Target, a ribosomal protein S18 acetylase RimI-like enzyme from Brevibacteriaceae (possibly one domain of it): MADGDISIVPLDEVDGQDLRDFLISAQSEFWDGKDLSEQHQPVWFRQFAHDGLIARRGSETVGYLLGSVPANGHAYIHLVATKSSARGSGIGRSLYGEFASKAEAEGATSIQATTVPDNASSIAFHSAMGYRAELVSDYAGPGQDRVLFELSLDSTD

Starting design, a 93-residue minibinder: SEKEEVLEKLEEYAEKFLEQYKEFAEDLGDEERTEKAIEFISFFIKFIFQVLKEEKADVVSIAWEITEDEVTITIRFSDGEEFELTLPLPKRN

Here is the predicted structure of the unmutated complex.
């Protein structure tokens, strides 16, 4: 296959378990060498298959987004990552843009996501894309602070 | 009161952070300036969150939203009280 531009395809074009197994084997490339298998539970690859997205350069997976778009509610991004060697190429922005377009077309009123407070790159990424952010004390239990992100899709702003 | 004194200090800290950022960003291009401003705001948010927790001010959350020329920061306390702080962002050339 020829090298090419970035394309965004639905996550359900691939087997979710195969994708998860690939990501675990590619921790150095997508997760900076960290083991994030606990955050990438197998059930999520099934639950987010319909609305999830994969970014490709040719046949190479360079990013993914696990999220859901309800018919009339809050769209949710569960996990997103890009290949470290491909960062700075706009892949994350392209994944979020495609997801937001889908959410708007299906009548969602907002897009929500979360991260941990020490994930500076996630906070910077969401802030740069215009998401409102909120650092919430003990969100996931005592001592488990989280940063919540929200982008309104409401026309009244 | 203790809460009011801490909040006044946060405004002083914010002015100092922005002054340091402006000094540092003088030679940066517009896009790089914006990225650095976001980093400074994120660091400042974490800093004031930590200060408020250490002072036992019962902070529940700190929200922020970046607009064209400023960031609005809203601190929410367990008693339902809110405090809003608005910081200017360096404008593009």

The site comprises a target strand running through Arg132 to Val136, the neighbouring Val147, a helical face from Ala120 to Ala128, and loops bearing Pro117, Asp118, Ser137, Asp138 and Asp145. Throughout, residues numbered above 100 are the target's and all others are the binder's.

In the starting design, Val60, Ile62 and Trp64 of strand 1 form backbone hydrogen bonds with Ser137, Leu135 and Ala133, respectively. Helix 2 lies alongside, with Ile38 against the target helix, Phe49 on Leu135, and Lys53 in a salt bridge with Asp145.

All structures and effects on binding are computational predictions, not measurements. Each trial applies its swaps to the template, the best design so far.

## Trial 1

The p.Phe49His/p.Ser61Phe/p.Ala63Asn variant ranks far worse than the starting design, with no reliable binding position. In the template, Phe49 rests on Leu135, Ser137 and Asp145, Ser61 hydrogen-bonds to Glu134, and Ala63 lies against that same glutamate. Histidine may be too polar a partner for Leu135, and phenylalanine cannot make serine's hydrogen bond, but the effects cannot be separated.

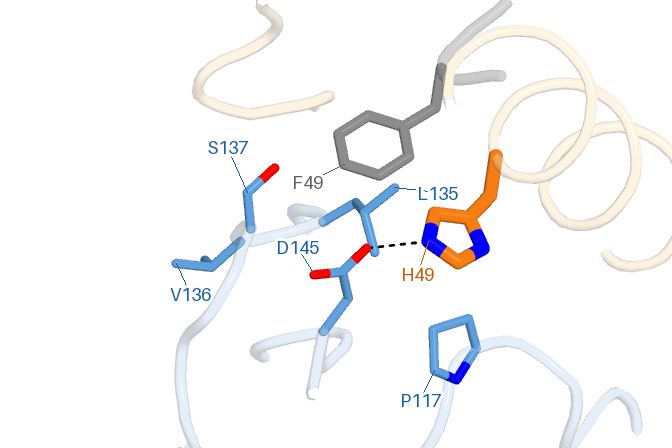
The p.Phe49His swap near target Leu135, Ser137 and Asp145, with the old side chain gray, the new one orange and target residues blue. Here and below, any dashes link polar atoms that lie close in one sampled model; some don't hold up in repeat predictions, and the text doesn't count them.

## Trial 2

With p.Ser61Asp/p.Ala63Asp/p.Glu65His, the design is expected to be a much weaker binder, and its placement is uncertain. Ser61 and Ala63 both contact Glu134, so two aspartates here plausibly repel the target's carboxylate. The original Glu65 only grazes Arg132.

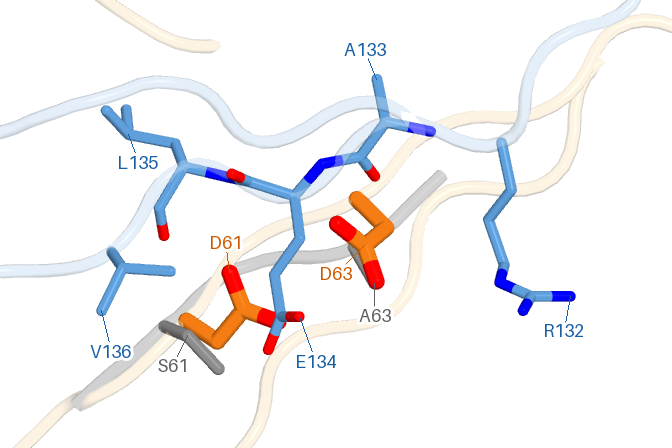
The p.Ser61Asp/p.Ala63Asp swaps beside target Glu134 and Val136, with the variant laid onto the earlier design's pose.

## Trial 3

The p.Ile38Pro/p.Glu39Gln/p.Phe49Met design ranks better and becomes the template. Pro38 keeps isoleucine's contacts with Ala124 and Ser127 but gives up Ala128. Gln39 settles against Ala120 and Ala124, whereas the glutamate had no lasting partner. Met49 retains Leu135 and Ser137 while leaving Asp145.

Elsewhere, Ser42 now meets Ile123, and Lys46 lies against Pro117 and forms a salt bridge with Asp118. Helix 2 appears to seat more fully along the target, though the credit belongs to the three swaps together.

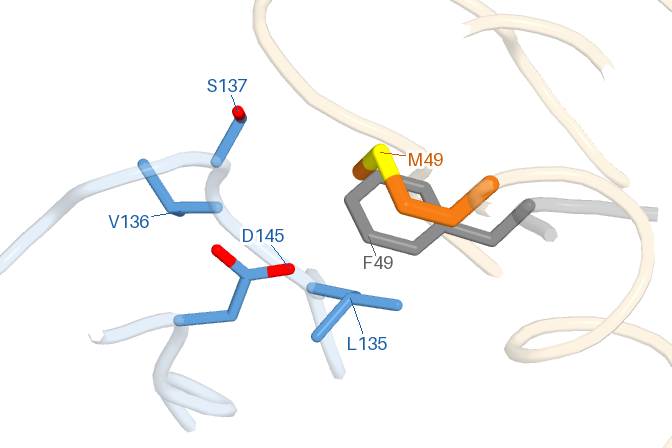
The p.Phe49Met swap beside target Leu135, Ser137 and Asp145.

## Trial 4

Introducing p.Val60Leu/p.Ala63Leu/p.Ile66Leu leaves the ranking essentially unchanged, and the template is kept. Leu60 preserves the hydrogen bond to Ser137, which uses only its backbone. Leu63 reaches Arg132 as well as Glu134, Leu66 still brushes Ser127, and Lys53 gains a salt bridge with Asp138. These added contacts bring no evident benefit.

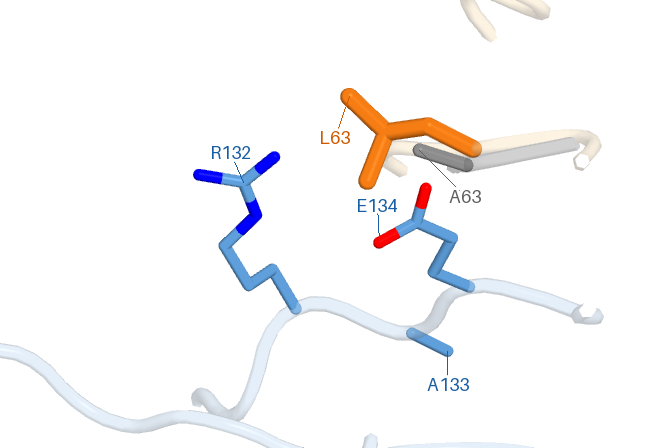
The p.Ala63Leu swap beside target Arg132 and Glu134.

## Trial 5

A much weaker binder is expected from p.Gln39His/p.Lys53Leu/p.Trp64Phe, which cannot be placed on the target with confidence. In the template, Gln39 contacts the target helix and Trp64 spans Ala133, Glu134, Leu135 and Val147. Lys53 hydrogen-bonds to Ser137 and pairs with Asp145. Leucine can do neither, making that swap a plausible cause.

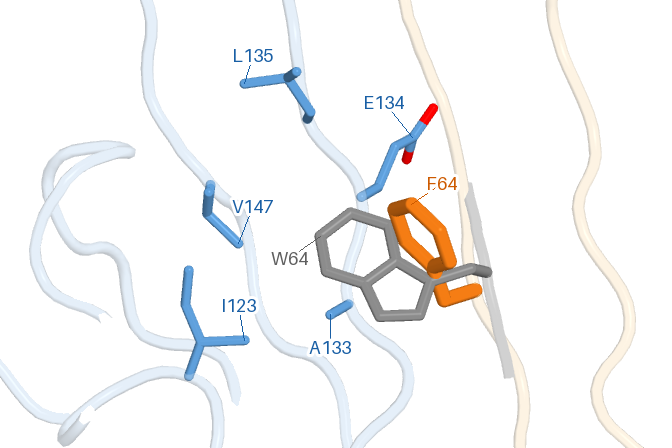
The p.Trp64Phe swap among target Ile123, Ala133, Leu135 and Val147.

## Trial 6

The p.Pro38Gln/p.Ser61Arg/p.Ala63Val combination ranks far worse and has no dependable bound arrangement. It replaces proline's compact contact with Ala124 and Ser127 and alters both strand 1 side chains lying over Glu134. Arginine could in principle complement that acid, yet this set, like both earlier ones replacing Ser61, fares badly. A small side chain may fit best there, although position 63 changes each time too.

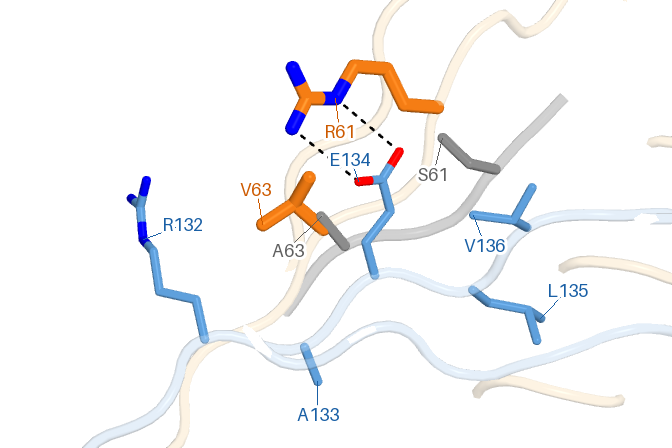
The p.Ser61Arg/p.Ala63Val swaps beside target Glu134 and Val136.

## Trial 7

After p.Glu35Arg/p.Gln39Glu/p.Ser42Asp, the design ranks about level with the template, which stays. Arg35 has no steady partner, Glu39 retreats to a glancing contact with Ala124, and Asp42 keeps serine's place against Ile123. Trp64 trades Val147 for Ile123, and Lys46 loses its salt bridge to Asp118. Neither that bridge nor close packing at position 39 seems indispensable.

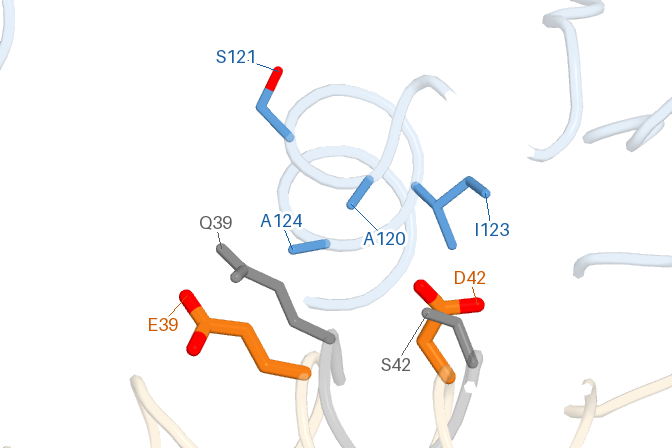
The p.Gln39Glu/p.Ser42Asp swaps facing target Ala120, Ile123 and Ala124.

## Trial 8

The p.Glu35Met/p.Ile45Phe/p.Ile66Ala variant is expected to be a far weaker binder. Ile45 sits against Leu135, but the larger phenylalanine hardly reaches it, suggesting a poor fit for the ring. Positions 35 and 66 lose their faint contacts with Ala124 and Ser127. The disturbance also spreads, separating Gln39 from Ala120, Lys46 from Asp118 and Trp64 from Glu134.

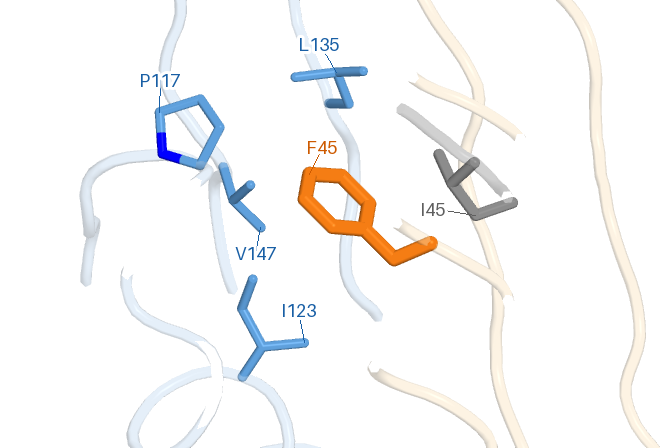
The p.Ile45Phe swap near target Ile123, Leu135 and Val147.

## Trial 9

With p.Glu35Val/p.Lys46Arg/p.Gln50Lys, the design is expected to be a stronger binder, and it is carried forward as the template. Arg46 lies against both Pro117 and Asp118, though without lysine's salt bridge, and Gln39 gains a hydrogen bond to the backbone of Ala120. Val35 only skims Ala124, as the glutamate did, and position 50 still has no regular partner.

Removing an acid and adding a base may suit a site this rich in carboxylates. The contacts alone do not show which swap matters.

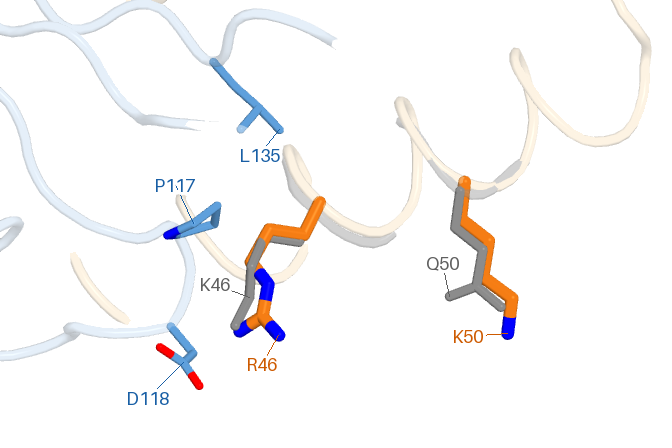
The p.Lys46Arg/p.Gln50Lys swaps, with target Pro117, Asp118 and Leu135.

## Trial 10

The p.Gln39Phe/p.Lys53Leu/p.Trp64Tyr design ranks far worse, and no trustworthy complex emerges. Phenylalanine cannot reproduce the Gln39 hydrogen bond to Ala120. Leucine again removes the charge of Lys53, which in this template pairs with both Asp138 and Asp145. Tyrosine would also bring a hydroxyl into the largely nonpolar surroundings of Trp64.

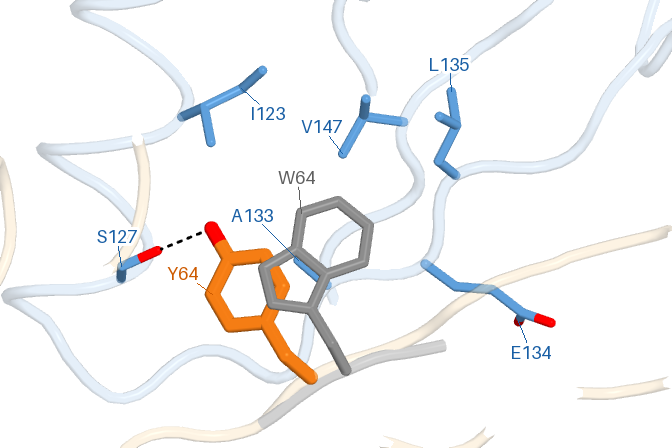
The p.Trp64Tyr swap among target Ile123, Ala133, Leu135 and Val147.

## Trial 11

For p.Met49Gly/p.Ala63Gly/p.Arg76Met, the expectation is a much weaker binder, whose position on the target is unresolved. The glycines strip away the side chains touching Leu135, Ser137 and Glu134, and may loosen the binder's helix and strand. Methionine also removes the salt bridge that Arg76, on strand 2, makes with Glu134.

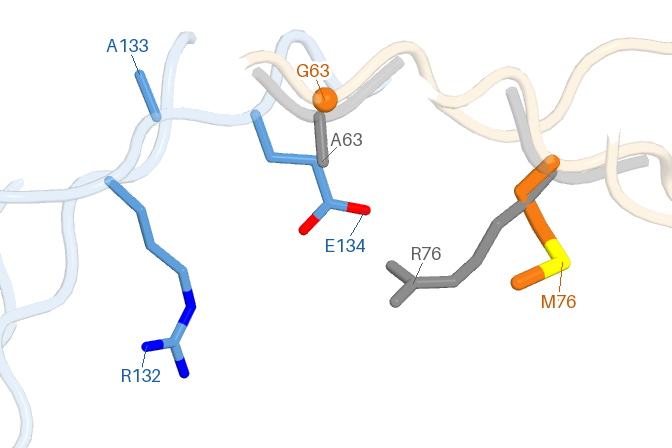
The p.Ala63Gly/p.Arg76Met swaps beside target Arg132 and Glu134.

## Trial 12

The conservative set p.Ile48Leu/p.Ile66Val/p.Arg76Lys ranks much the same as the template and is not adopted. Position 48 has no consistent target contact before or after, and Val66 loses only a marginal one with Ser127. Lys76 keeps the salt bridge to Glu134, suggesting that either basic side chain can serve.

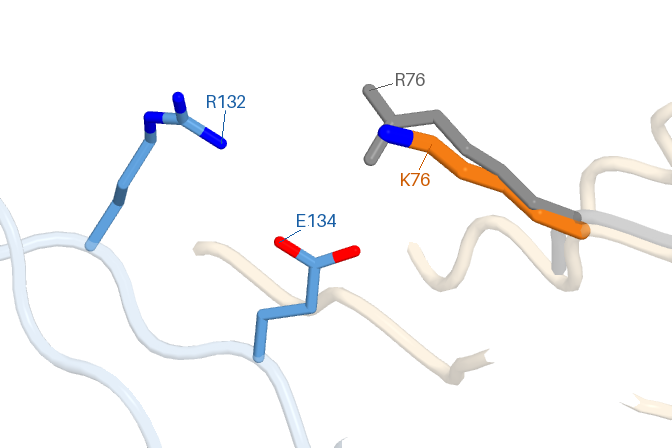
The p.Arg76Lys swap beside target Arg132 and Glu134.

## Trial 13

Combining p.Ser42Gly/p.Arg46Leu/p.Ala63Asp gives a design that ranks far worse and lacks a credible docking position. Glycine removes the side chain that meets Ile123, and leucine replaces the long, basic one lying on Pro117 and Asp118. As in trial 2, Asp63 would put a negative charge next to Glu134. Any of the three could contribute.

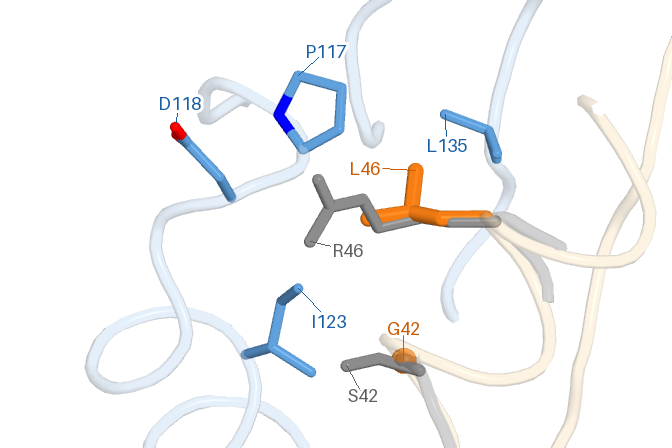
The p.Ser42Gly/p.Arg46Leu swaps near target Pro117, Asp118 and Ile123, with the variant laid onto the earlier design's pose.

## Trial 14

The p.Gln39Asn/p.Arg46Val/p.Lys53Gln variant is expected to be a far weaker binder. Asn39, one carbon shorter than glutamine, loses the Ala120 hydrogen bond and only grazes Ala124. Val46 leaves Pro117 and Asp118 for slight contacts with Ala120 and Ile123. Gln53 holds none of lysine's links to Ser137, Asp138 and Asp145. Helix 2 thus loses its grip at three points, consistent with a need for both reach and charge.

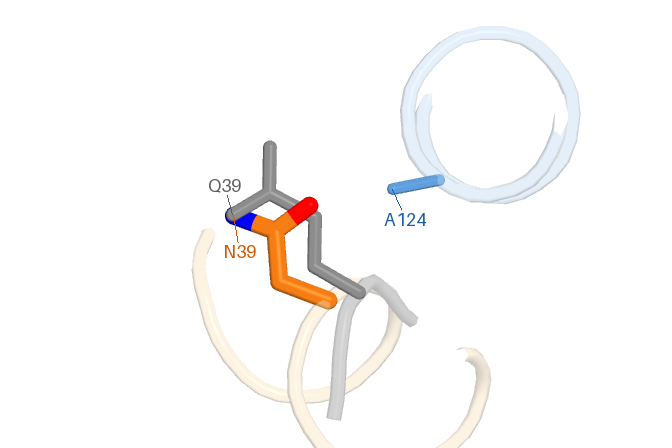
The p.Gln39Asn swap beside target Ala124, with the old binder laid onto the new pose.

## Trial 15

With p.Gln39Glu/p.Ala63Glu/p.Ile66Ser, the design ranks far worse, and how it would dock is unclear. Glu39 is tolerated in trial 7, albeit on an earlier template, which points toward the other swaps. Glu63 would set another acid against Glu134. Ile66 has little target contact, so any cost of serine may lie in the binder's own packing.

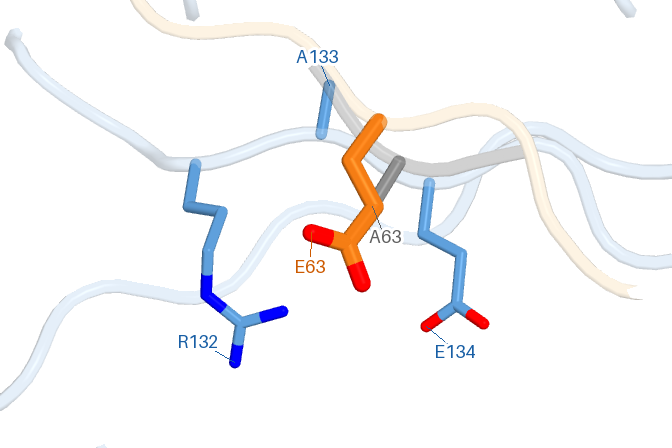
The p.Ala63Glu swap beside target Arg132 and Glu134.

## Trial 16

The p.Val51Phe/p.Ala63Pro/p.Trp64Phe design ranks on a par with the template, which is retained. Position 51 stays clear of the target, and Pro63 rests on Glu134 as alanine did. Phe64 keeps the backbone hydrogen bond to Ala133 and packs against Ile123, Ala133 and Val147, giving up Glu134 and Leu135. Gln39 loses its hydrogen bond to Ala120.

Since phenylalanine is acceptable here, the drop in trial 5 more likely reflects His39 or Leu53.

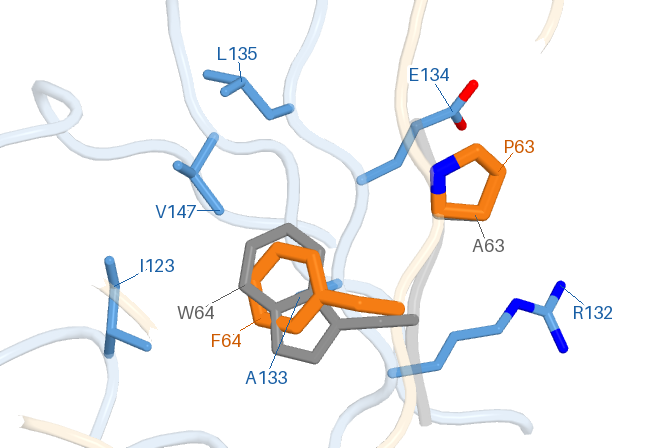
The p.Ala63Pro/p.Trp64Phe swaps near target Ile123, Ala133, Glu134 and Val147.

## Trial 17

No appreciable change in ranking follows p.Glu11Lys/p.Thr34Ala/p.Lys56Gly, so the template stands. Position 11 in helix 1 and position 56 in a loop have no stable target contacts in either design. Ala34 gives up only threonine's light touch on Ala128, in keeping with a peripheral role for all three positions.

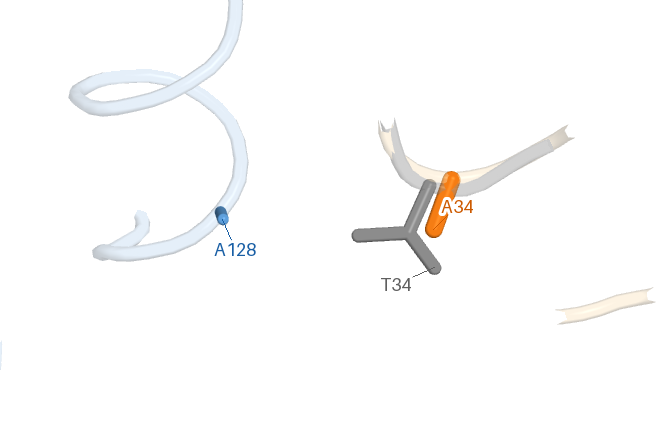
The p.Thr34Ala swap beside target Ala128.

## Trial 18

The p.Ser42Pro/p.Lys53Arg/p.Trp64Tyr variant is expected to be a much weaker binder. Arg53 preserves lysine's hydrogen bond and both salt bridges, so the contacts suggest a cause elsewhere. Tyr64 keeps its backbone bond and packing at Ala133 but loses Glu134, Leu135 and Val147. Pro42 still meets Ile123, yet may distort helix 2, since Pro38 leaves Ser127 and Gln39 loses its bond to Ala120.

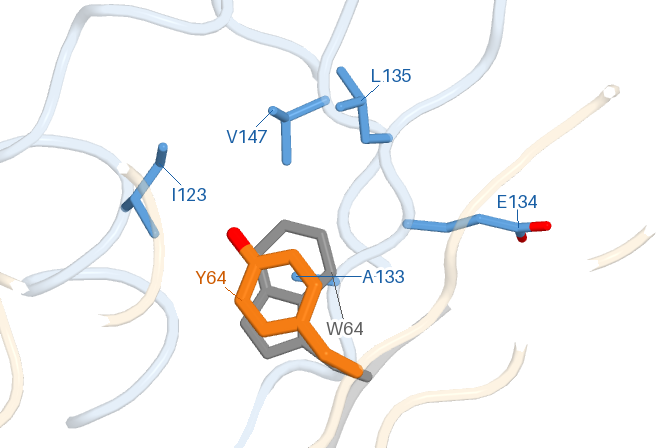
The p.Trp64Tyr swap among target Ala133, Glu134, Leu135 and Val147.

## Final design

The best design overall is the template from trial 9. It carries p.Glu35Val/p.Ile38Pro/p.Glu39Gln/p.Lys46Arg/p.Phe49Met/p.Gln50Lys, all in helix 2, ranks better than the start, and has a confidently predicted interface.

Final sequence: SEKEEVLEKLEEYAEKFLEQYKEFAEDLGDEERTVKAPQFISFFIRFIMKVLKEEKADVVSIAWEITEDEVTITIRFSDGEEFELTLPLPKRN

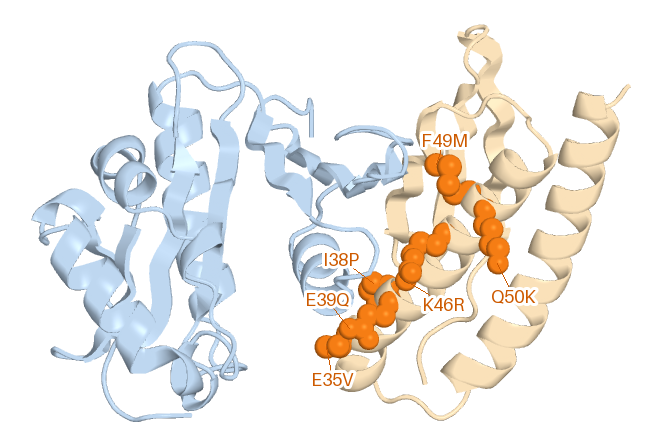
The whole final complex, with the target pale blue, the binder pale orange and the side chains that differ from the start as orange spheres.

## What the target wants

Because the swaps come in groups, preferences at single positions remain inferences. The predictions favor a binder strand paired through positions 60, 62 and 64 with the backbone of target Ser137, Leu135 and Ala133. On that strand they favor serine at 61, a nonpolar residue such as alanine, leucine or proline at 63, and tryptophan or phenylalanine at 64, toward Val147.

Along helix 2, the favored design has a compact Pro38 against Ser127, Gln39 reaching Ala120, a small Ser42 on Ile123, and flexible or branched hydrophobic side chains, Met49 and Ile45, on Leu135. Basic residues meet the target's acids: Arg46 by Pro117 and Asp118, Lys53 between Asp138 and Asp145, and arginine or lysine at 76 against Glu134.

The predictions disfavor sets that place acids at 61 or 63, remove the positive charge at 46, 53 or 76, or introduce glycine at 42, 49 or 63. Proline at 42, phenylalanine at 45, tyrosine at 64, and alanine or serine at 66 likewise appear only in designs that rank far worse and are best avoided.